# A nanobody against a FliG domain protein

The target is a Bacteriovoracales protein containing the C-terminal domain of FliG, a flagellar motor switch protein.

Target sequence: MENNANAENGIFINGKAQIIEMLKFMTAKERATLLKNVRMRNPSLAKELYAESITFETIYSLDQVDLAQIIQFVKGPIMGVALKTAPAEFQRKMLQSCPREYAEEAYTYLTKNLGGNEERDVTRAQKRVSDTIVALNNRGRISL

Starting nanobody: EVQLVESGGGLVQAGGSLRLSCVASGILVEDAWLAWYRQPPGNERDWVATIMDDRTFYADSVKGRFTVSRDNAKNTLYLQMNSLEPEDTATYYCWDIDNKIWGQGTLVTVSS

In silico complex, binder last:
């Protein structure tokens, strides 16, 4: 729409899709800075980009109250699969933060050999978690 | 250097009990995330039980029969195995999840 919206800065940010792709490779600090700058110019776009910046790794920064909200909507087996590539320290935090029966289901799948499509299954499970984070944040159930 | 040494294996009749020990050095058992695995003859290693702080986790096949515990004063992890069945026959290993260190294993044979 406005082709020279950033002309005062001398920098063009081309396309929402390109920005979303960039967000995948930024640190949390870099993402926050970019989104703050976008929010100053286009609050609606910043809100949309923020939702797209939520990844599975966002779960690493959530406190126990927010984690408790997520586990109500992500089944234990799915969380267990999603955790397979997570750092051991976070695996411990997650498994300590949830009810015993949930942790048992999750741990069973965390340790389970999924066969030849394990990477795809992990990615799908992690997508379910990140989609849940987005949904809960949009409904005001967790605070990002 | 982290070392884990298992002991307590042997021959036991079906329905019997054994307690396995895993003596740790180089780590404190009370702070460690430790697991028992077993490798039946001719098969892959299977997860048996895990202790993580004050939580324990068990494979479905051993729930109610096996108990993992620790003695911090002896820096030792235990696996109490009750109501043993022939399918429990395996070499049992202690595993340190954080350091990725296996013990050498102890053989348990359960006869009919």
């Amino acid at each position: 729409m406005e082709n020279n919206a950033n002309a005062e800065n001398g920098i063009f940010i081309n396309g929402k899709a390109q920005i979303i792709e960039m967000l995948k490779f930024m640190t949390a600090k870099e993402r926050a800075t970019l989104l703050k700058n976008v929010r100053m110019r286009n609050p609606s776009l910043a809100k949309e980009l923020y939702a797209e910046s939520i990844t599975f790794e966002t779960i690493y920064s959530l406190d126990q109250v927010d984690l408790a909200q997520i586990i109500q909507f992500v089944k234990g087996p799915i969380m267990g699969v999603a955790l397979k590539t997570a750092p051991a320290e976070f695996q411990r935090k997650m498994l300590q933060s949830c009810p015993r029966e949930y942790a048992e289901e999750a741990y069973t799948y965390l340790t389970k050999n999924l066969g030849g499509n394990e990477e795809r299954d992990v990615t799908r499970a992690q997508k379910r978690v990140s989609d849940t984070i987005v949904a809960l944040n949009n409904r005001g159930r967790i605070s990002l | 250097e982290v070392q884990l040494v298992e002991s307590g294996g042997g021959l036991v009749q079906a329905g019997g009990s054994l307690r396995l020990s895993c003596v740790a050095s180089g780590i404190l058992v009370e702070d460690a995330w430790l697991a028992w695995y077993r490798q039946p003859p001719g098969n892959e290693r299977d997860w048996v039980a895990t202790i993580m702080d004050d939580r324990t986790f068990y494979a479905d096949s051993v729930k109610g029969r096996f108990t993992v515990s620790r003695d911090n004063a002896k820096n030792t992890l235990y696996l109490q195995m009750n109501s043993l069945e022939p399918e429990d026959t395996a070499t049992y290993y202690c595993w340190d999840i954080d350091n990725k260190i296996w013990g050498q294993g102890t053989l348990v044979t359960v006869s009919s």

The site is a largely helical surface running from the target's Ala88 to Thr111, mixing nonpolar side chains such as Leu95 with polar ones such as Arg92 and Gln96. The nanobody meets it mainly through CDR2. Numbering is sequential along each chain, not by an antibody scheme. Every structure and every effect on binding here is a computer prediction, not a measurement.

The starting design is the first running best, and a candidate's mutations carry forward only if it takes that place.

## M52I/F57L

Does M52I/F57L retain less affinity than the running best? Yes, far less is predicted. In CDR2, Met52 lies against the target's Arg92, Leu95 and Gln96, while Phe57 covers Ala103, Glu104 and Tyr107. The candidate finds no reliable pose. Both replacements stay hydrophobic, so shape may matter as much as greasiness.

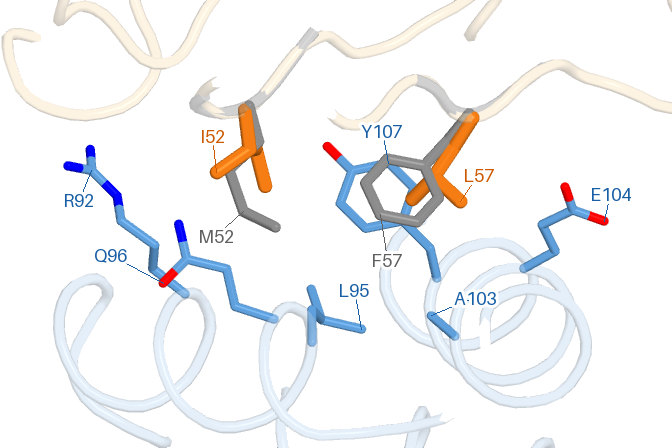
M52I/F57L overlaid on the earlier pose near target Leu95 and Tyr107, with old side chains gray, new ones orange and target residues blue. The close-ups each come from a single predicted structure, whose polar contacts are dashed; the discussion ignores those that don't recur across predictions.

## T50V/F57P

Would T50V/F57P be a gain or a loss? A large predicted loss, with no dependable placement. Thr50, in CDR2, rests against the target's Tyr107 and hydrogen-bonds to it. Valine lacks the hydroxyl, while proline removes the ring at 57 and constrains the backbone. Either could be responsible.

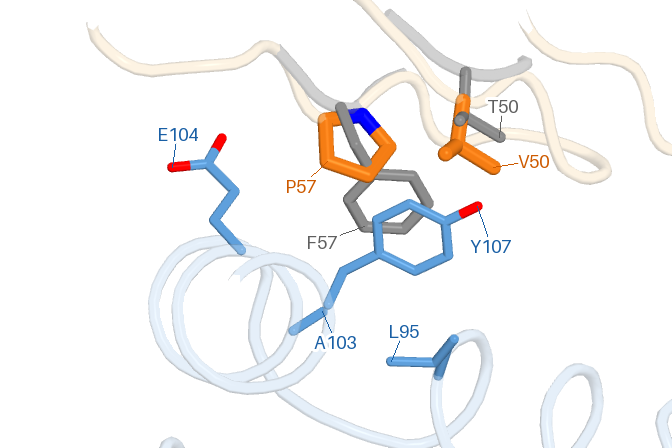
T50V/F57P overlaid on the earlier pose, with target Ala103, Glu104 and Tyr107.

## T50Y/D53G

Is T50Y/D53G favourable or unfavourable? Strongly unfavourable in the model, which cannot dock it convincingly. Tyrosine may be too bulky for Thr50's place beside target Tyr107. Glycine also removes the hydrogen bond from CDR2's Asp53 to target Gln96, though that need not be the cause.

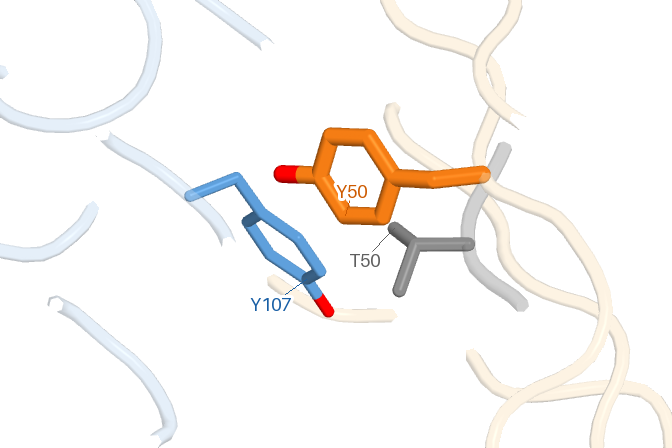
T50Y beside the target's Tyr107.

## D53S/F57L

Might D53S/F57L leave the target more firmly bound? No, the prediction is much less firmly, and the pose is uncertain. Serine could still hydrogen-bond to target Gln96, but leucine cannot reproduce Phe57's flat face against Ala103 and Tyr107. F57L recurs here, which casts suspicion on it without isolating it.

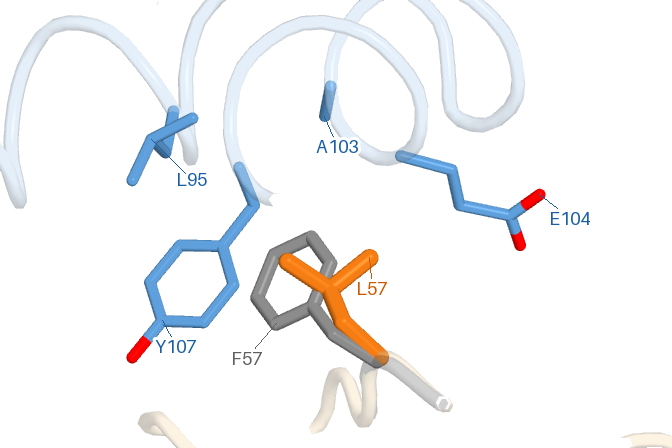
F57L overlaid on the earlier pose, with target Ala103, Glu104 and Tyr107.

## R55M/F57Y

Would R55M/F57Y make the binder better? Probably not; it is predicted to be far worse, with no settled pose. Arg55, in CDR2, hydrogen-bonds to the target's backbone at Leu95 and Cys98 and leans on Gln96. Methionine's side chain cannot donate those bonds, and tyrosine adds a hydroxyl that position 57 may have no room for.

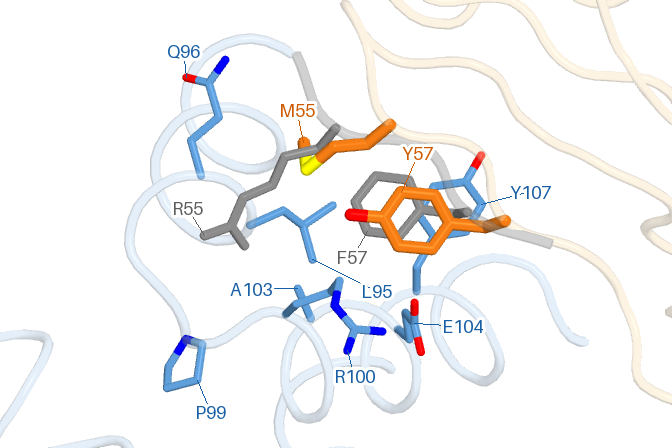
R55M/F57Y with target Leu95, Gln96, Ala103 and Tyr107.

## R55Q/D98E

How would R55Q/D98E change the interaction? It is expected to weaken it greatly, and no credible complex emerges. Glutamine can donate hydrogen bonds but may fall short of the target backbone that Arg55 reaches. In CDR3, Asp98 forms a salt bridge with target Arg92; glutamate keeps the charge but lengthens the side chain.

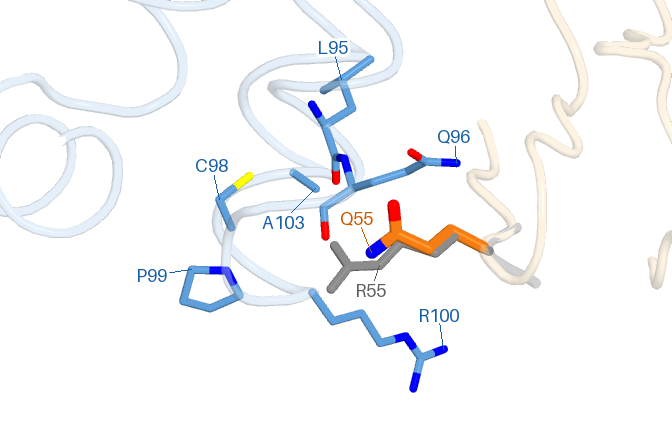
R55Q overlaid on the earlier pose, with target Leu95, Gln96 and Cys98.

## M52E/D53V

Does M52E/D53V retain less affinity than the running best? Yes, much less by prediction, and its placement is unresolved. Glutamate puts a charge where Met52 meets target Leu95, plausibly a costly burial even with Arg92 nearby. Valine cannot make Asp53's hydrogen bond to target Gln96.

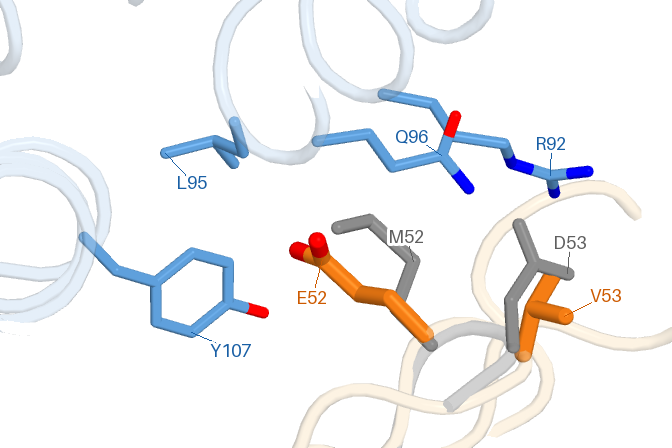
M52E/D53V overlaid on the earlier pose, with target Arg92, Leu95 and Gln96.

## L28T/D53V

Would L28T/D53V be a gain or a loss? A predicted gain, making it the running best. Position 28, in CDR1, has no consistent target contact as leucine or threonine, and Val53 only grazes Gln96 where aspartate hydrogen-bonded. The contacts do not explain the improvement. They do show that this bond is dispensable, which points to M52E as the likelier problem in the previous candidate.

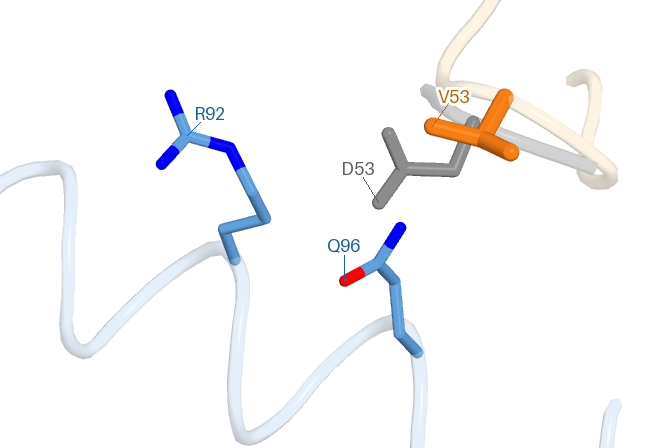
D53V beside the target's Arg92 and Gln96.

## D54R/D98E

Is D54R/D98E favourable or unfavourable? The calculation finds it strongly unfavourable, and the pose shifts. In CDR2, Asp54 skims target Arg100, whereas Arg54 brushes Gln96. Glu98 keeps the salt bridge to target Arg92, and the binder's Arg55 no longer sits near the like-charged Arg100, yet neither rescues the candidate. Reversing a charge beside this arginine-bearing surface may be the trouble, though the longer Glu98 could contribute.

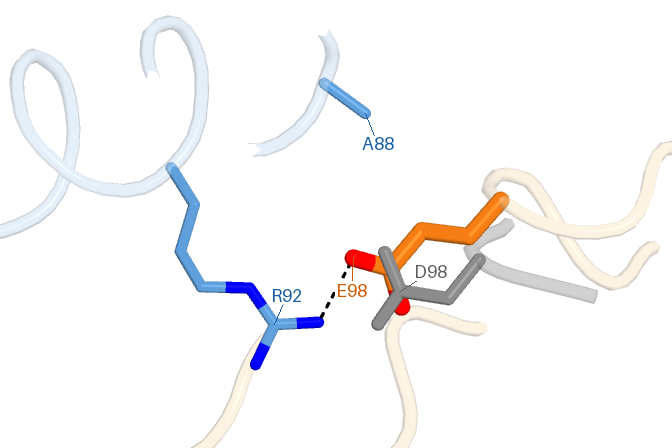
D98E with the target's Ala88 and Arg92.

## T50V/F57Y

Might T50V/F57Y hold the target more firmly? No, far less firmly in the model, with no trustworthy pose. One mutation removes Thr50's hydroxyl, and the other adds one to Phe57's ring. Both residues touch target Tyr107, suggesting that its surroundings are particular about where polar groups go.

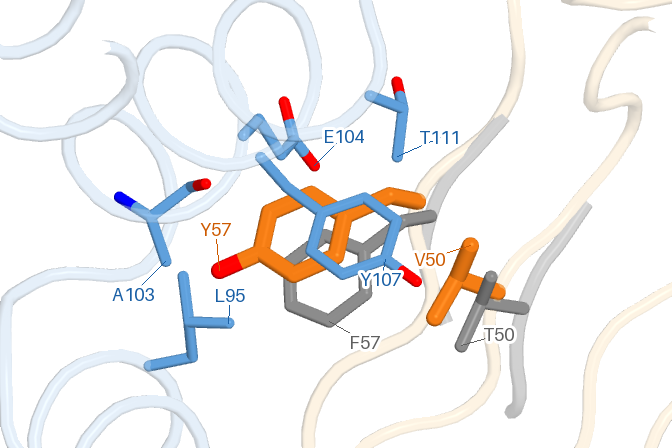
T50V/F57Y overlaid on the earlier pose, with target Ala103, Glu104 and Tyr107.

## R55S/D98E

Would R55S/D98E make the binder better? Probably not; predicted binding is far worse, and docking is inconclusive. Serine removes the like-charge pairing with target Arg100 but is probably too short to replace Arg55's bonds to the Leu95 and Cys98 backbone. D98E, at the salt bridge to target Arg92, again clouds the blame.

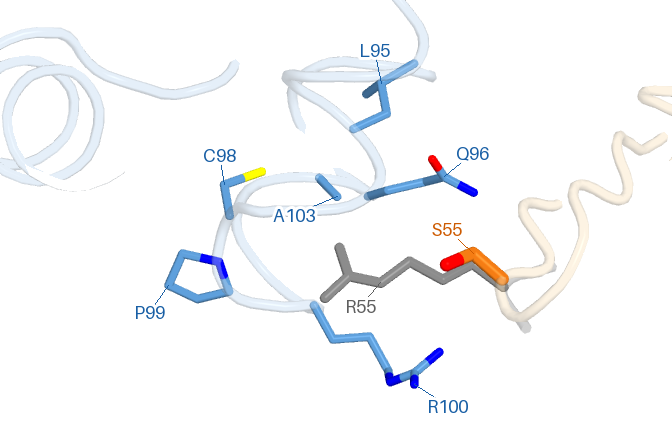
R55S overlaid on the earlier pose, with target Leu95, Cys98 and Arg100.

## V53S/I97V

How would V53S/I97V change the interaction? It is predicted to strengthen it, and this becomes the running best. Ser53 hydrogen-bonds to target Gln96, which valine scarcely reached. In CDR3, Val97 gives up isoleucine's faint contact with target Tyr107, while CDR1's Trp33 gains a hydrogen bond to that tyrosine. The two new bonds plausibly help, but neither mutation can take sole credit.

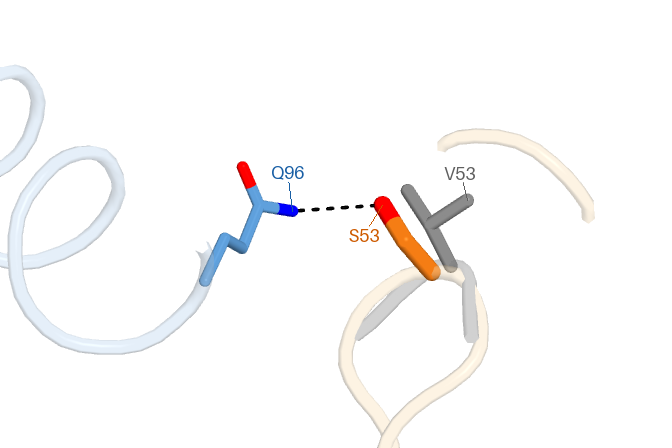
V53S beside the target's Gln96.

## W33Q/M52Y

Does W33Q/M52Y retain less affinity than the running best? Yes, the computed drop is large. Trp33 spans target Gln91, Arg92, Leu95 and Tyr107, with Met52 alongside. The candidate lands elsewhere: Gln33 meets target Lys47 and hydrogen-bonds to the Asn137 backbone, while Tyr52 rests on Lys47 and Glu48. Shrinking one side chain and enlarging its neighbour probably spoils the original fit.

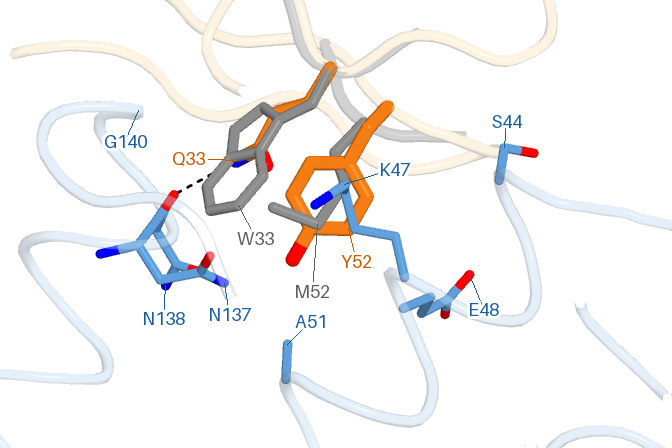
W33Q/M52Y with the old binder overlaid on the new pose, near target Lys47, Glu48 and Asn137.

## W33I/D98A

Would W33I/D98A be a gain or a loss? A heavy predicted loss, without a well-defined pose. Isoleucine lacks Trp33's broad ring and its hydrogen-bonding ability toward target Tyr107, and alanine cannot form Asp98's salt bridge. Target Arg92 thus stands to lose two partners at once.

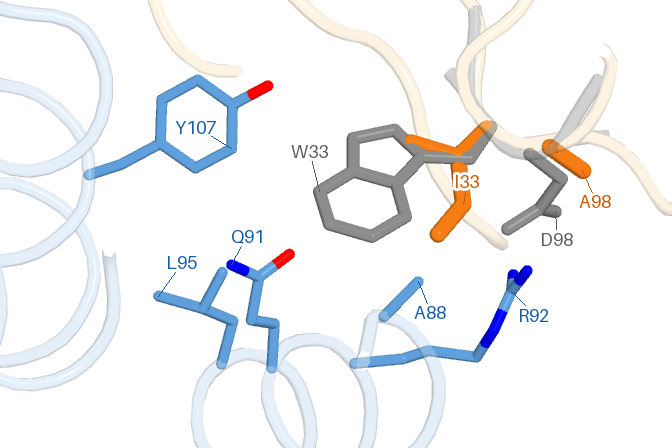
W33I/D98A overlaid on the earlier pose, with target Gln91, Arg92 and Tyr107.

## R55G/F57R

Is R55G/F57R favourable or unfavourable? Strongly unfavourable by prediction, with no clear binding position. Glycine removes Arg55's grip on the target backbone. Arginine at 57 might pair with target Glu104, but it probably suits Ala103 and Tyr107 less well than phenylalanine does.

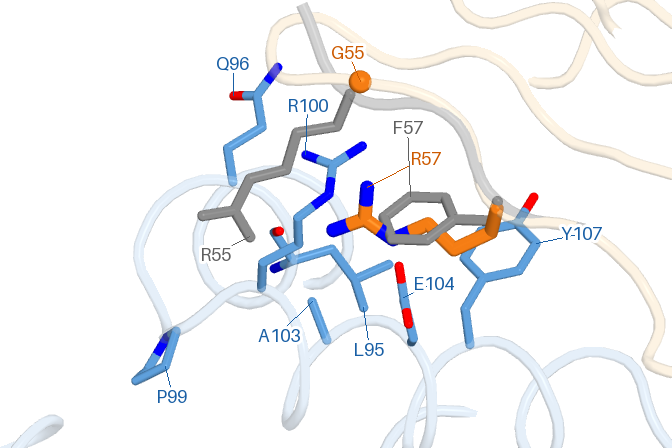
R55G/F57R overlaid on the earlier pose, with target Leu95, Ala103, Glu104 and Tyr107.

## What this target wants

The best design overall comes from V53S/I97V and differs from the start by L28T/D53S/I97V. It is predicted to bind far better than the starting nanobody, with moderate confidence in the interface.

Final sequence: EVQLVESGGGLVQAGGSLRLSCVASGITVEDAWLAWYRQPPGNERDWVATIMSDRTFYADSVKGRFTVSRDNAKNTLYLQMNSLEPEDTATYYCWDVDNKIWGQGTLVTVSS

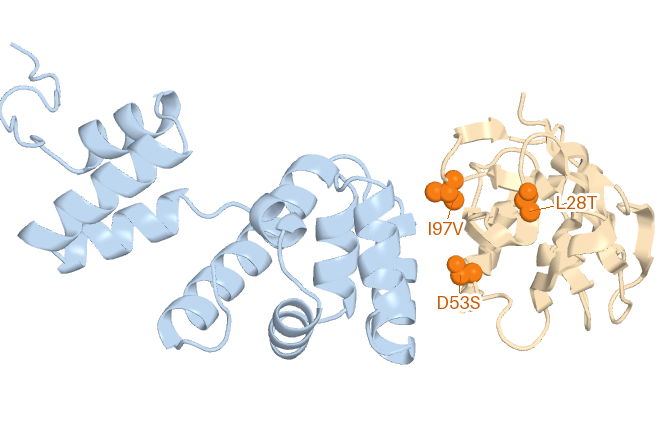
The final complex, with the target pale blue, the binder pale orange and side chains that differ from the start as orange spheres.

The predictions favour surrounding the target's Tyr107 with the binder's large aromatics, Trp33, Trp47 and Phe57, and the small hydroxyl-bearing Thr50. They favour flexible, nonpolar Met52 against target Leu95, long Arg55 donating bonds to the Leu95 and Cys98 backbone, and acidic Asp98 opposite Arg92. Framework Glu44 adds a hydrogen bond to target Asn113.

Position 53 has more latitude, with a small neutral hydrogen-bonding residue facing target Gln96 in the best design. The peripheral positions 28 and 97 also accept change.

Because mutations always come in pairs, individual preferences remain inferences. Still, the predictions argue against reversing the charge at 54 and against replacing residues 33, 50, 52, 55, 57 or 98, even with close chemical relatives.